Researcher: The target is a bacterial ChrR-like cupin domain-containing protein: MSIAAALPRPTFAVPAHGVPEALHRGQDDLPFVEFDHGVEMQVLQVDIPTGLWIVRMRMAPGTTLPTHKHTGEVYAFTIAGSWRYLEYPEVNVAGSYLYEPAGSVHTLHVPATNKEPTDVWFAIRGPNLNLDEDGNVSLVFDAAFVLSVYRSRCRKMGLAVPKVIGA

The starting minibinder has 82 residues: GEIVLSEELIEEVKKNIKNPFFKDLLEIFFDERQELREEIEDGDDDDAKEEFEQITQHLKSLLALADDEELVEEFMEALDSN

Here is the predicted structure of the unmutated complex.
């Protein structure tokens, strides 16, 4: 951001000590790519050694994701639309914050009656474990896998390598 | 046979994966792996070797979604043989 002539720059006595500057991504700085039928994903940040992945998901009305187990915590902010876990009665709407503890098992559902895609910001610690009908793990979605899918989808679409934070 | 990594083999595996996006992803990762193989053969690129190994593991993960265990084993052997 250029400094506006009317606003003085703050002065601080505390030096940065070599800490990198804050990193910013506007919503159009990283593409949304199709990740599953009716599901688009934008990967904002990863930290593969600690298992962090931060994504924004856009989900079409009527979407139901596979049942999955979270190995770590999840923090979710709903930007638009509505969605719920089939296991719970609460409905997330714009402005909702959802905390998911490690070990949670959920089935995400977007009502078919929604008039717009549901748009949610997720910060996820650790892999998601997709479960089959017997409760066995069928697929592991960790930060590295999700990043690879995102990059491959971008490449297939003819897009530049996405500037994912931490990648 | 079983050690040949061919387009016919990948097409057969794709028929045994129900989710269309994972079908497409299997093909995308297969194509990327083949391109990386060529880069490695043309030069000694440590980054390409790391990507090749990562993509190979991703392919193996997707194969668990296929409904045919014998076919999956054939494809696994083909991947291990390059």
């Amino acid at each position: 951001m250029s400094i506006a002539a009317a606003l003085p720059r703050p002065t601080f006595a505390v030096p940065a000590h070599g800490v990198p500057e804050a990193l910013h991504r506007g919503q159009d700085d990283l593409p949304f790519v199709e990740f599953d039928h009716g599901v688009e994903m934008q990967v904002l940040q990863v930290d593969i050694p600690t298992g962090l992945w931060i994504v924004r998901m856009r989900m079409a009305p009527g979407t139901t994701l596979p049942t999955h187990k979270h190995t770590g915590e999840v923090y979710a902010f709903t930007i638009a639309g509505s969605w719920r876990y089939l296991e719970y009665p609460e409905v997330n709407v714009a402005g909702s914050y959802l905390y998911e503890p490690a070990g949670s098992v959920h089935t995400l559902h977007v009502p078919a009656t929604n008039k717009e895609p549901t748009d949610v910001w997720f910060a996820i610690r650790g892999p998601n474990l997709n479960l089959d009908e017997d409760g066995n793990v069928s697929l592991v979605f960790d930060a590295a896998f999700v990043l690879s899918v995102y990059r491959s989808r971008c490449r297939k679409m003819g897009l530049a390598v996405p500037k994912v934070i931490g990648a | 046979g079983e050690i040949v990594l061919s387009e016919e083999l990948i097409e057969e595996v794709k028929k045994n994966i129900k989710n269309p996006f994972f079908k497409d992803l299997l093909e995308i990762f297969f194509d990327e792996r083949q391109e990386l193989r060529e880069e490695i053969e043309d030069g000694d690129d440590d980054d390409a070797k790391e990507e090749f190994e990562q993509i190979t593991q991703h392919l193996k993960s997707l194969l668990a979604l296929a409904d045919d265990e014998e076919l999956v084993e054939e494809f696994m052997e083909a991947l291990d043989s390059n």

Where do they meet?

Modeller: Binder helices 2 and 3 face a target helix bearing hydrophobic F145 and V149, polar S148 and S152, and basic R153, R155 and K156. Nearby target strands contribute D36, L139 and F141. All structures and outcomes here are computed predictions, untested by experiment.

Researcher: What about binder edits E7->K in helix 1 and I17->R in a loop? Neither original residue steadily touches the target.

Modeller: The pair is predicted to diminish binding. No reliable pose emerges, so contacts cannot explain why.

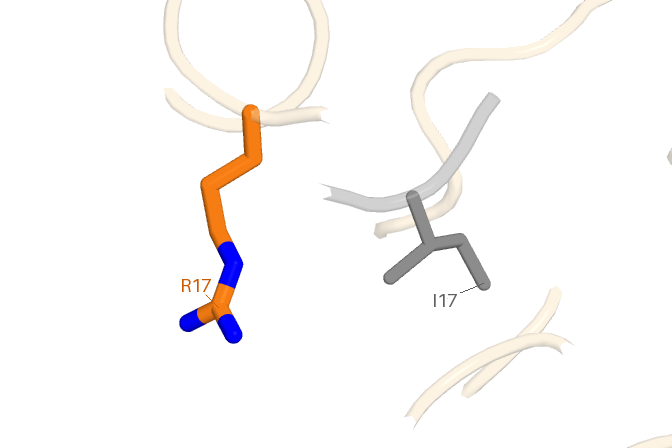
I17->R is overlaid on the earlier pose, old side chain gray and new orange, with no target residue (otherwise blue) near enough to draw. In every panel, a dashed line is a polar contact in that particular model; the text follows the consensus of the predictions, so the two can differ.

Researcher: And E32->Q with Q54->E? In helix 2, E32 hydrogen-bonds to target S152 and salt-bridges R155; in helix 3, Q54 grazes target A144 and S148.

Modeller: Predicted binding hardly changes. Q32 keeps the hydrogen bond and rests against R155, while E54 grazes S148. Binder E39 gains a salt bridge to R155, perhaps compensating.

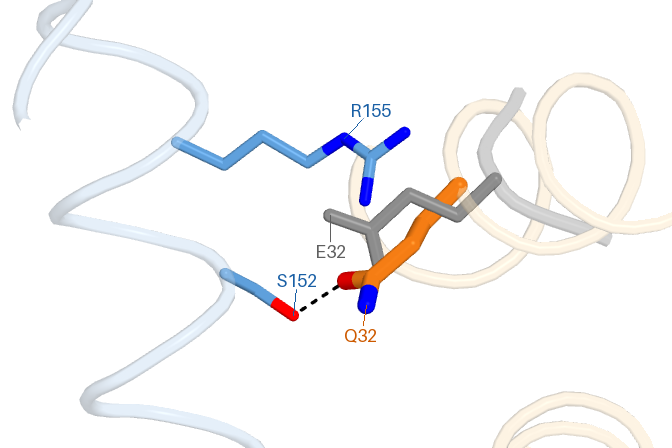
E32->Q is shown with target S152 and R155.

Researcher: F29 in helix 2 lies against target F145, S148 and V149. What does F29->H do?

Modeller: It is predicted to diminish binding, leaving the pose uncertain. Polar histidine probably suits this largely hydrophobic patch less well.

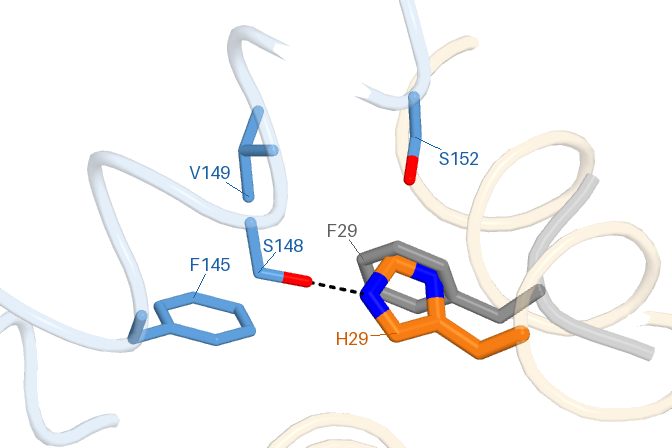
F29->H is shown with target F145, S148, V149 and S152.

Researcher: What about I17->Q, at that loop position without steady contacts?

Modeller: Diminished binding is predicted, with no dependable placement. Isoleucine might support the binder's own structure, but the contacts offer no explanation.

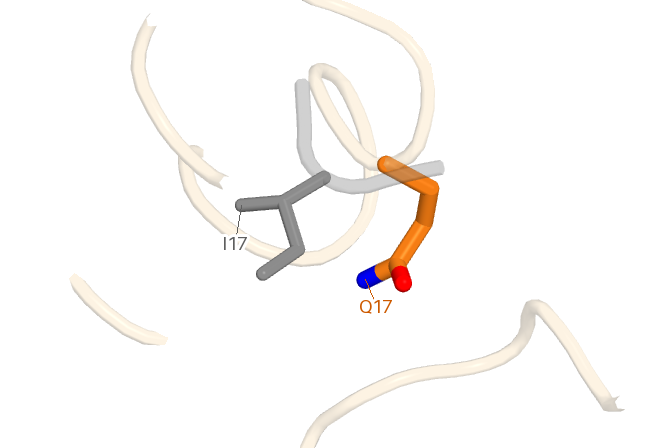
I17->Q is overlaid on the earlier pose, with no target residue nearby.

Researcher: Take F21->D with I28->Y, both in helix 2. F21 touches target E34, D36 and H37, with a backbone hydrogen bond to R153; I28 touches target S152 and K156.

Modeller: Together they are expected to diminish binding. The pose is unresolved; losing a ring at 21 or adding bulk at 28 could be responsible.

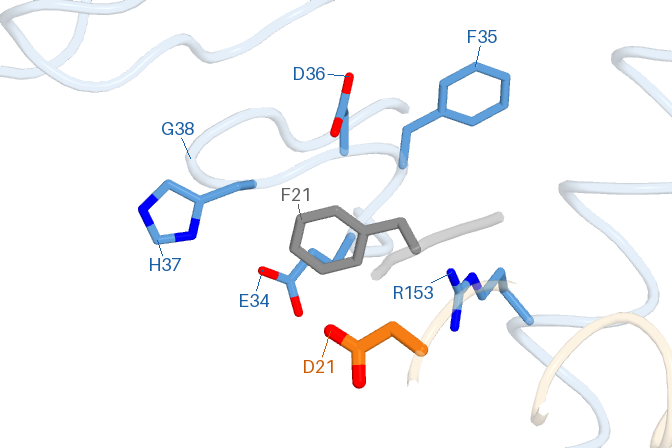
F21->D is overlaid on the earlier pose beside target E34, D36, H37 and R153.

Researcher: L65 in helix 3 brushes target S138. How does L65->Y fare?

Modeller: The prediction is diminished binding, without a trustworthy pose. The larger ring may be hard to accommodate.

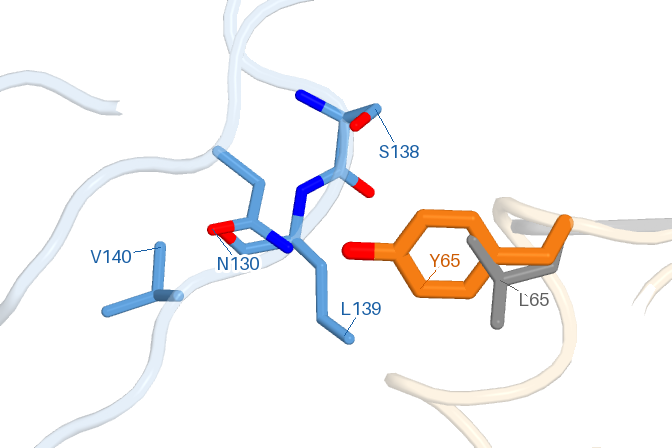
L65->Y is overlaid on the earlier pose beside target S138, L139 and V140.

Researcher: And E32->Q alone, where glutamate engages target S152 and R155?

Modeller: Modelled binding holds level. Q32 touches both and keeps the S152 hydrogen bond, while binder E39 again pairs with R155. The charge at 32 seems replaceable.

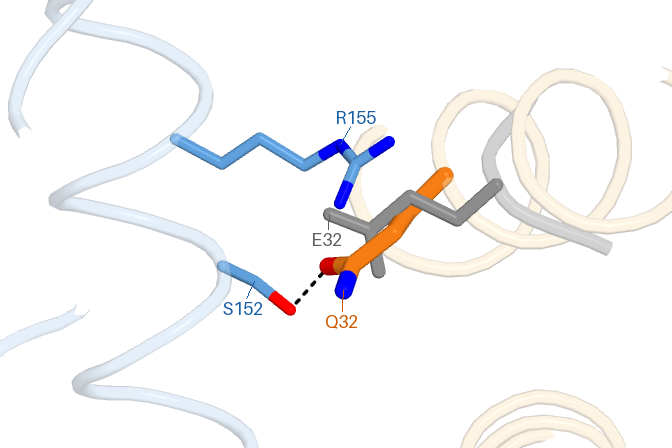
E32->Q appears beside target S152 and R155.

Researcher: What about I28->E, where isoleucine meets target S152 and K156?

Modeller: Little change in binding is predicted. E28 hydrogen-bonds to S152 and salt-bridges target R153 and K156; binder H58 gains a hydrogen bond to target A144's backbone. The cost of stripping water from the charges may cancel these gains.

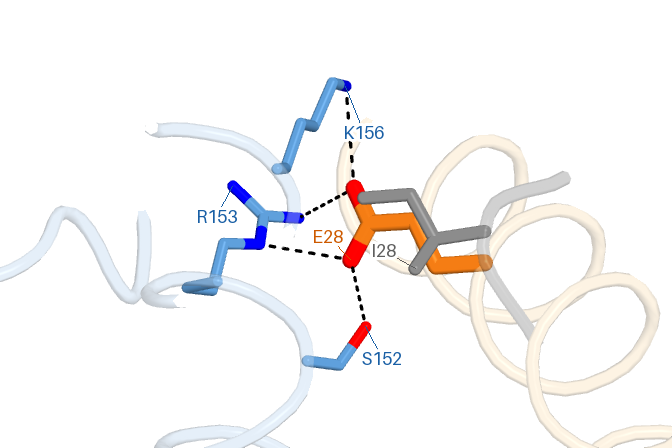
I28->E is shown with target S152, R153 and K156.

Researcher: Q54 lightly touches target A144 and S148. What follows from Q54->H?

Modeller: This edit is predicted to diminish binding. The binder has no clear placement, which such slight original contacts do not explain.

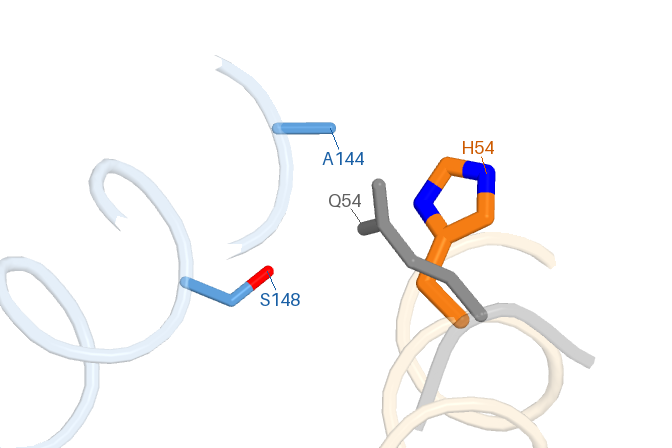
Q54->H is shown with target A144 and S148.

Researcher: H58 in helix 3 rests on target F145 and hydrogen-bonds to S148. What about H58->M?

Modeller: Binding is expected to diminish, and the pose becomes uncertain. Methionine offers hydrophobic contact but probably cannot replace the hydrogen bond.

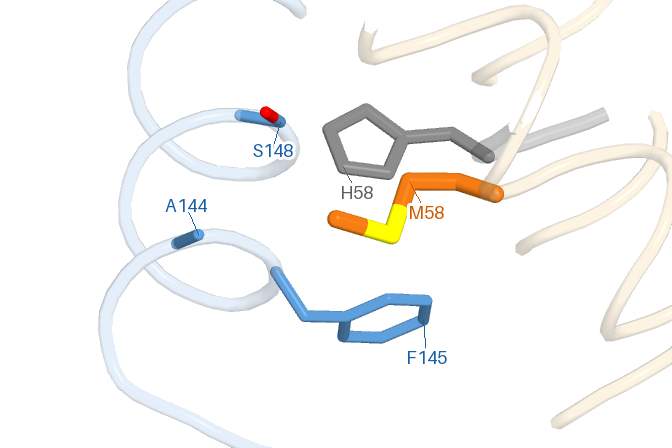
H58->M is shown with target A144, F145 and S148.

Researcher: And E73->K in helix 4, where glutamate has no lasting target contact?

Modeller: Predicted binding stays about the same. Lysine makes none either, consistent with a position outside the interface.

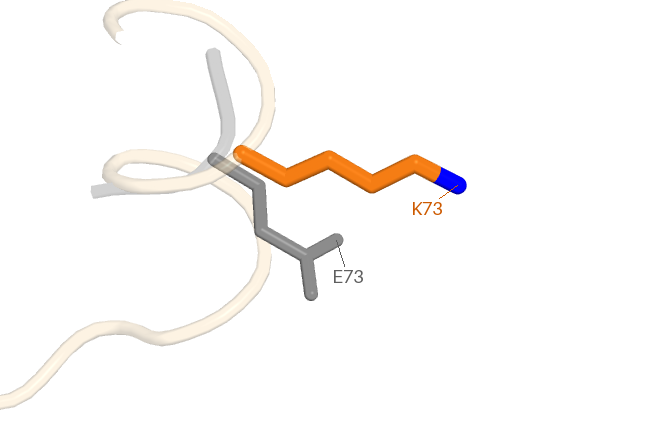
E73->K is shown with no target residue nearby.

Researcher: Loop residue N19 hydrogen-bonds to target D36. What does N19->H do?

Modeller: It leaves computed binding essentially unchanged. H19 only skims target D36 and P66, so that bond appears dispensable. The starting design remains the running best.

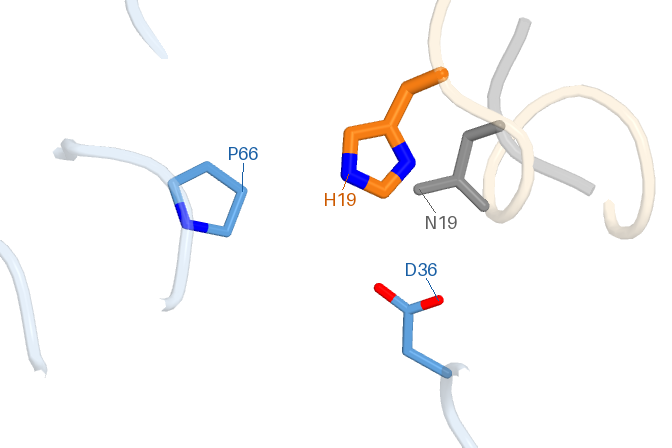
N19->H is shown with target D36 and P66.

Researcher: What about I28->L, at the position touching target S152 and K156?

Modeller: It is predicted to boost binding greatly, and this variant becomes the running best. L28 keeps both contacts and adds target R153, while binder L62 reaches target L139. Leucine branches farther from the backbone and favors helices, which may seat helix 2 better.

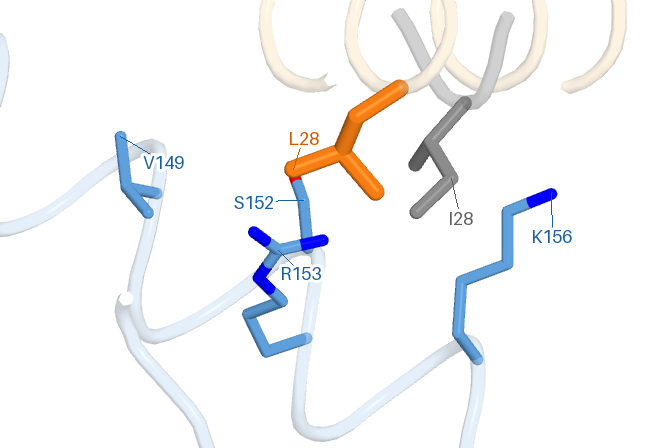
I28->L is shown with target V149, S152, R153 and K156.

Researcher: With L28 carried forward, consider F21->L and E32->D. Here F21 touches target F35, D36 and F141, while E32 touches target S152 and salt-bridges R155.

Modeller: A boost in binding is predicted, and both edits join the running best. L21 meets target D36, L139 and F141; D32 keeps the salt bridge and adds a hydrogen bond to S152. Binder L25 gains target L139, and binder L62 moves from L139 to F145. Binder L28 loses target K156, and binder Q54 loses a hydrogen bond to target S148. Smaller side chains may fit more closely, but neither edit can be credited alone.

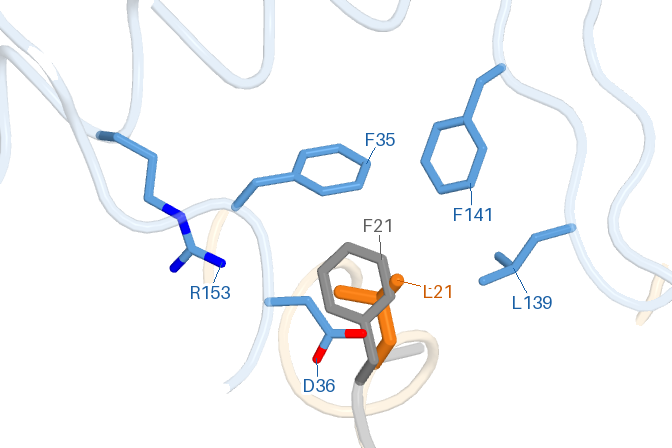
F21->L is shown with target F35, D36, L139 and F141.

Researcher: What about E11->K with F22->I? E11 in helix 1 has no steady target contact; F22 in helix 2 leans on target L139.

Modeller: The combination is predicted to diminish binding. K11 stays unengaged, and I22 only brushes target S138 and L139. Binder L25 loses target L139 and F141, while L28 trades target V149 for K156, suggesting looser hydrophobic packing.

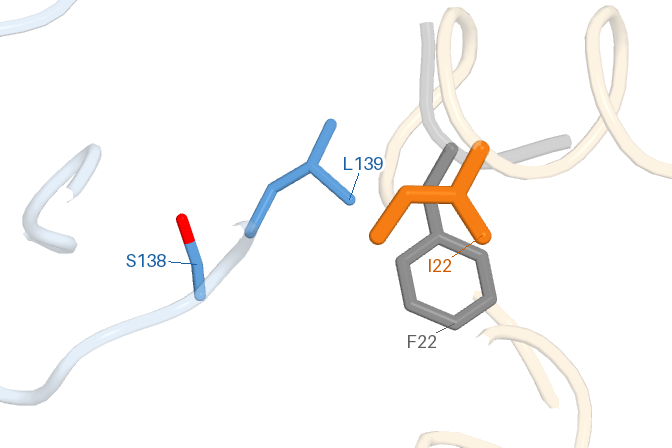
F22->I is shown with target S138 and L139.

Researcher: And I17->R with L65->F? I17 still lacks steady contacts, while L65 now sits against target L139.

Modeller: Modelled binding diminishes. R17 hydrogen-bonds to target S138's backbone and F65 touches target V137, S138 and V140, but binder positions 65 and 25 both lose L139. That loss may outweigh the additions, though either edit could be responsible.

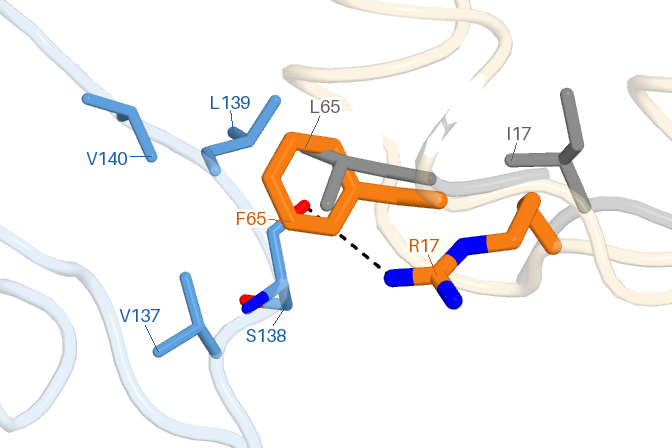
L65->F and I17->R are shown with target V137, S138, L139 and V140.

Researcher: Consider L25->F with H58->D. L25 in helix 2 touches target L139, F141, F145 and V149. H58 touches target A144 and F145, hydrogen-bonding to A144's backbone and S148.

Modeller: These edits are predicted to diminish binding. F25 keeps its partners and adds target F35, but binder L21 loses F141. D58 retains F145 and S148 but loses A144. Crowding at 25 or a charge beside F145 could explain the result.

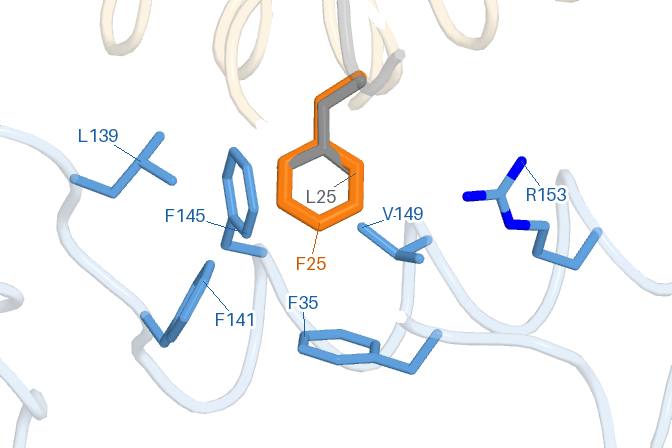
L25->F is shown with target F35, L139, F141, F145 and V149.

Researcher: What about E11->K alone, where glutamate makes no steady contact?

Modeller: No appreciable change in binding is predicted, and K11 likewise finds no partner. This points to F22->I as the likely cause of the earlier pair's decline.

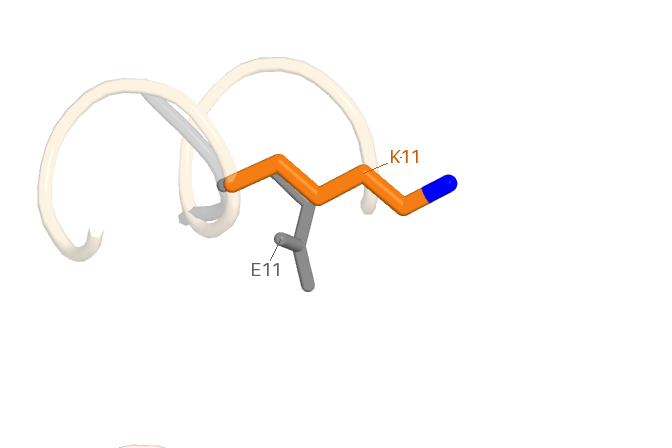
E11->K is shown with no target residue nearby.

Researcher: Which design is best overall?

Modeller: The variant carrying I28->L, F21->L and E32->D, which together are predicted to boost binding greatly over the start, with a confidently modelled interface: GEIVLSEELIEEVKKNIKNPLFKDLLELFFDDRQELREEIEDGDDDDAKEEFEQITQHLKSLLALADDEELVEEFMEALDSN

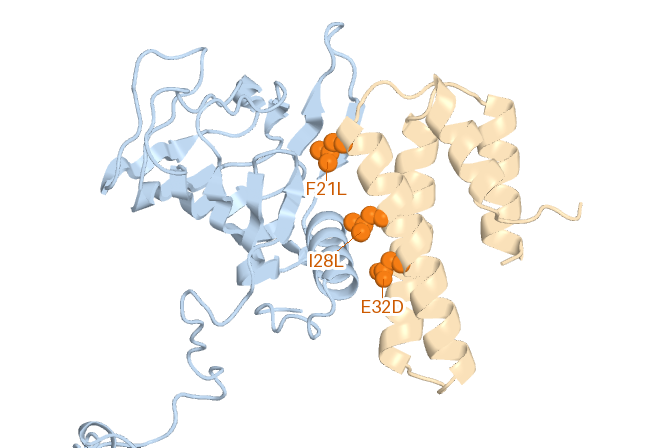
The final complex shows the target in pale blue and the binder in pale orange, with side chains that differ from the start as orange spheres.

Researcher: What does this target want from a binder?

Modeller: The predictions favor a hydrophobic face, formed by binder L21, F22, L25 and F29 with L62 and L65, covering target L139, F141, F145 and V149. The clearest single preference is leucine at binder position 28, against target V149, S152 and R153.

Around that face they favor polar partners: binder H58 hydrogen-bonding to target A144 and S148, and D32 engaging target S152 and R155. Binder D24, D31 and E51 pair with target R153, K156 and R155 respectively, though no variant probes them.

They disfavor histidine at 29 or 54, methionine at 58, glutamine at 17, tyrosine at 65 and probably isoleucine at 22. Extra salt bridges or larger rings need not improve predicted binding, and preserving the packing around target L139 and F141 appears the safer course.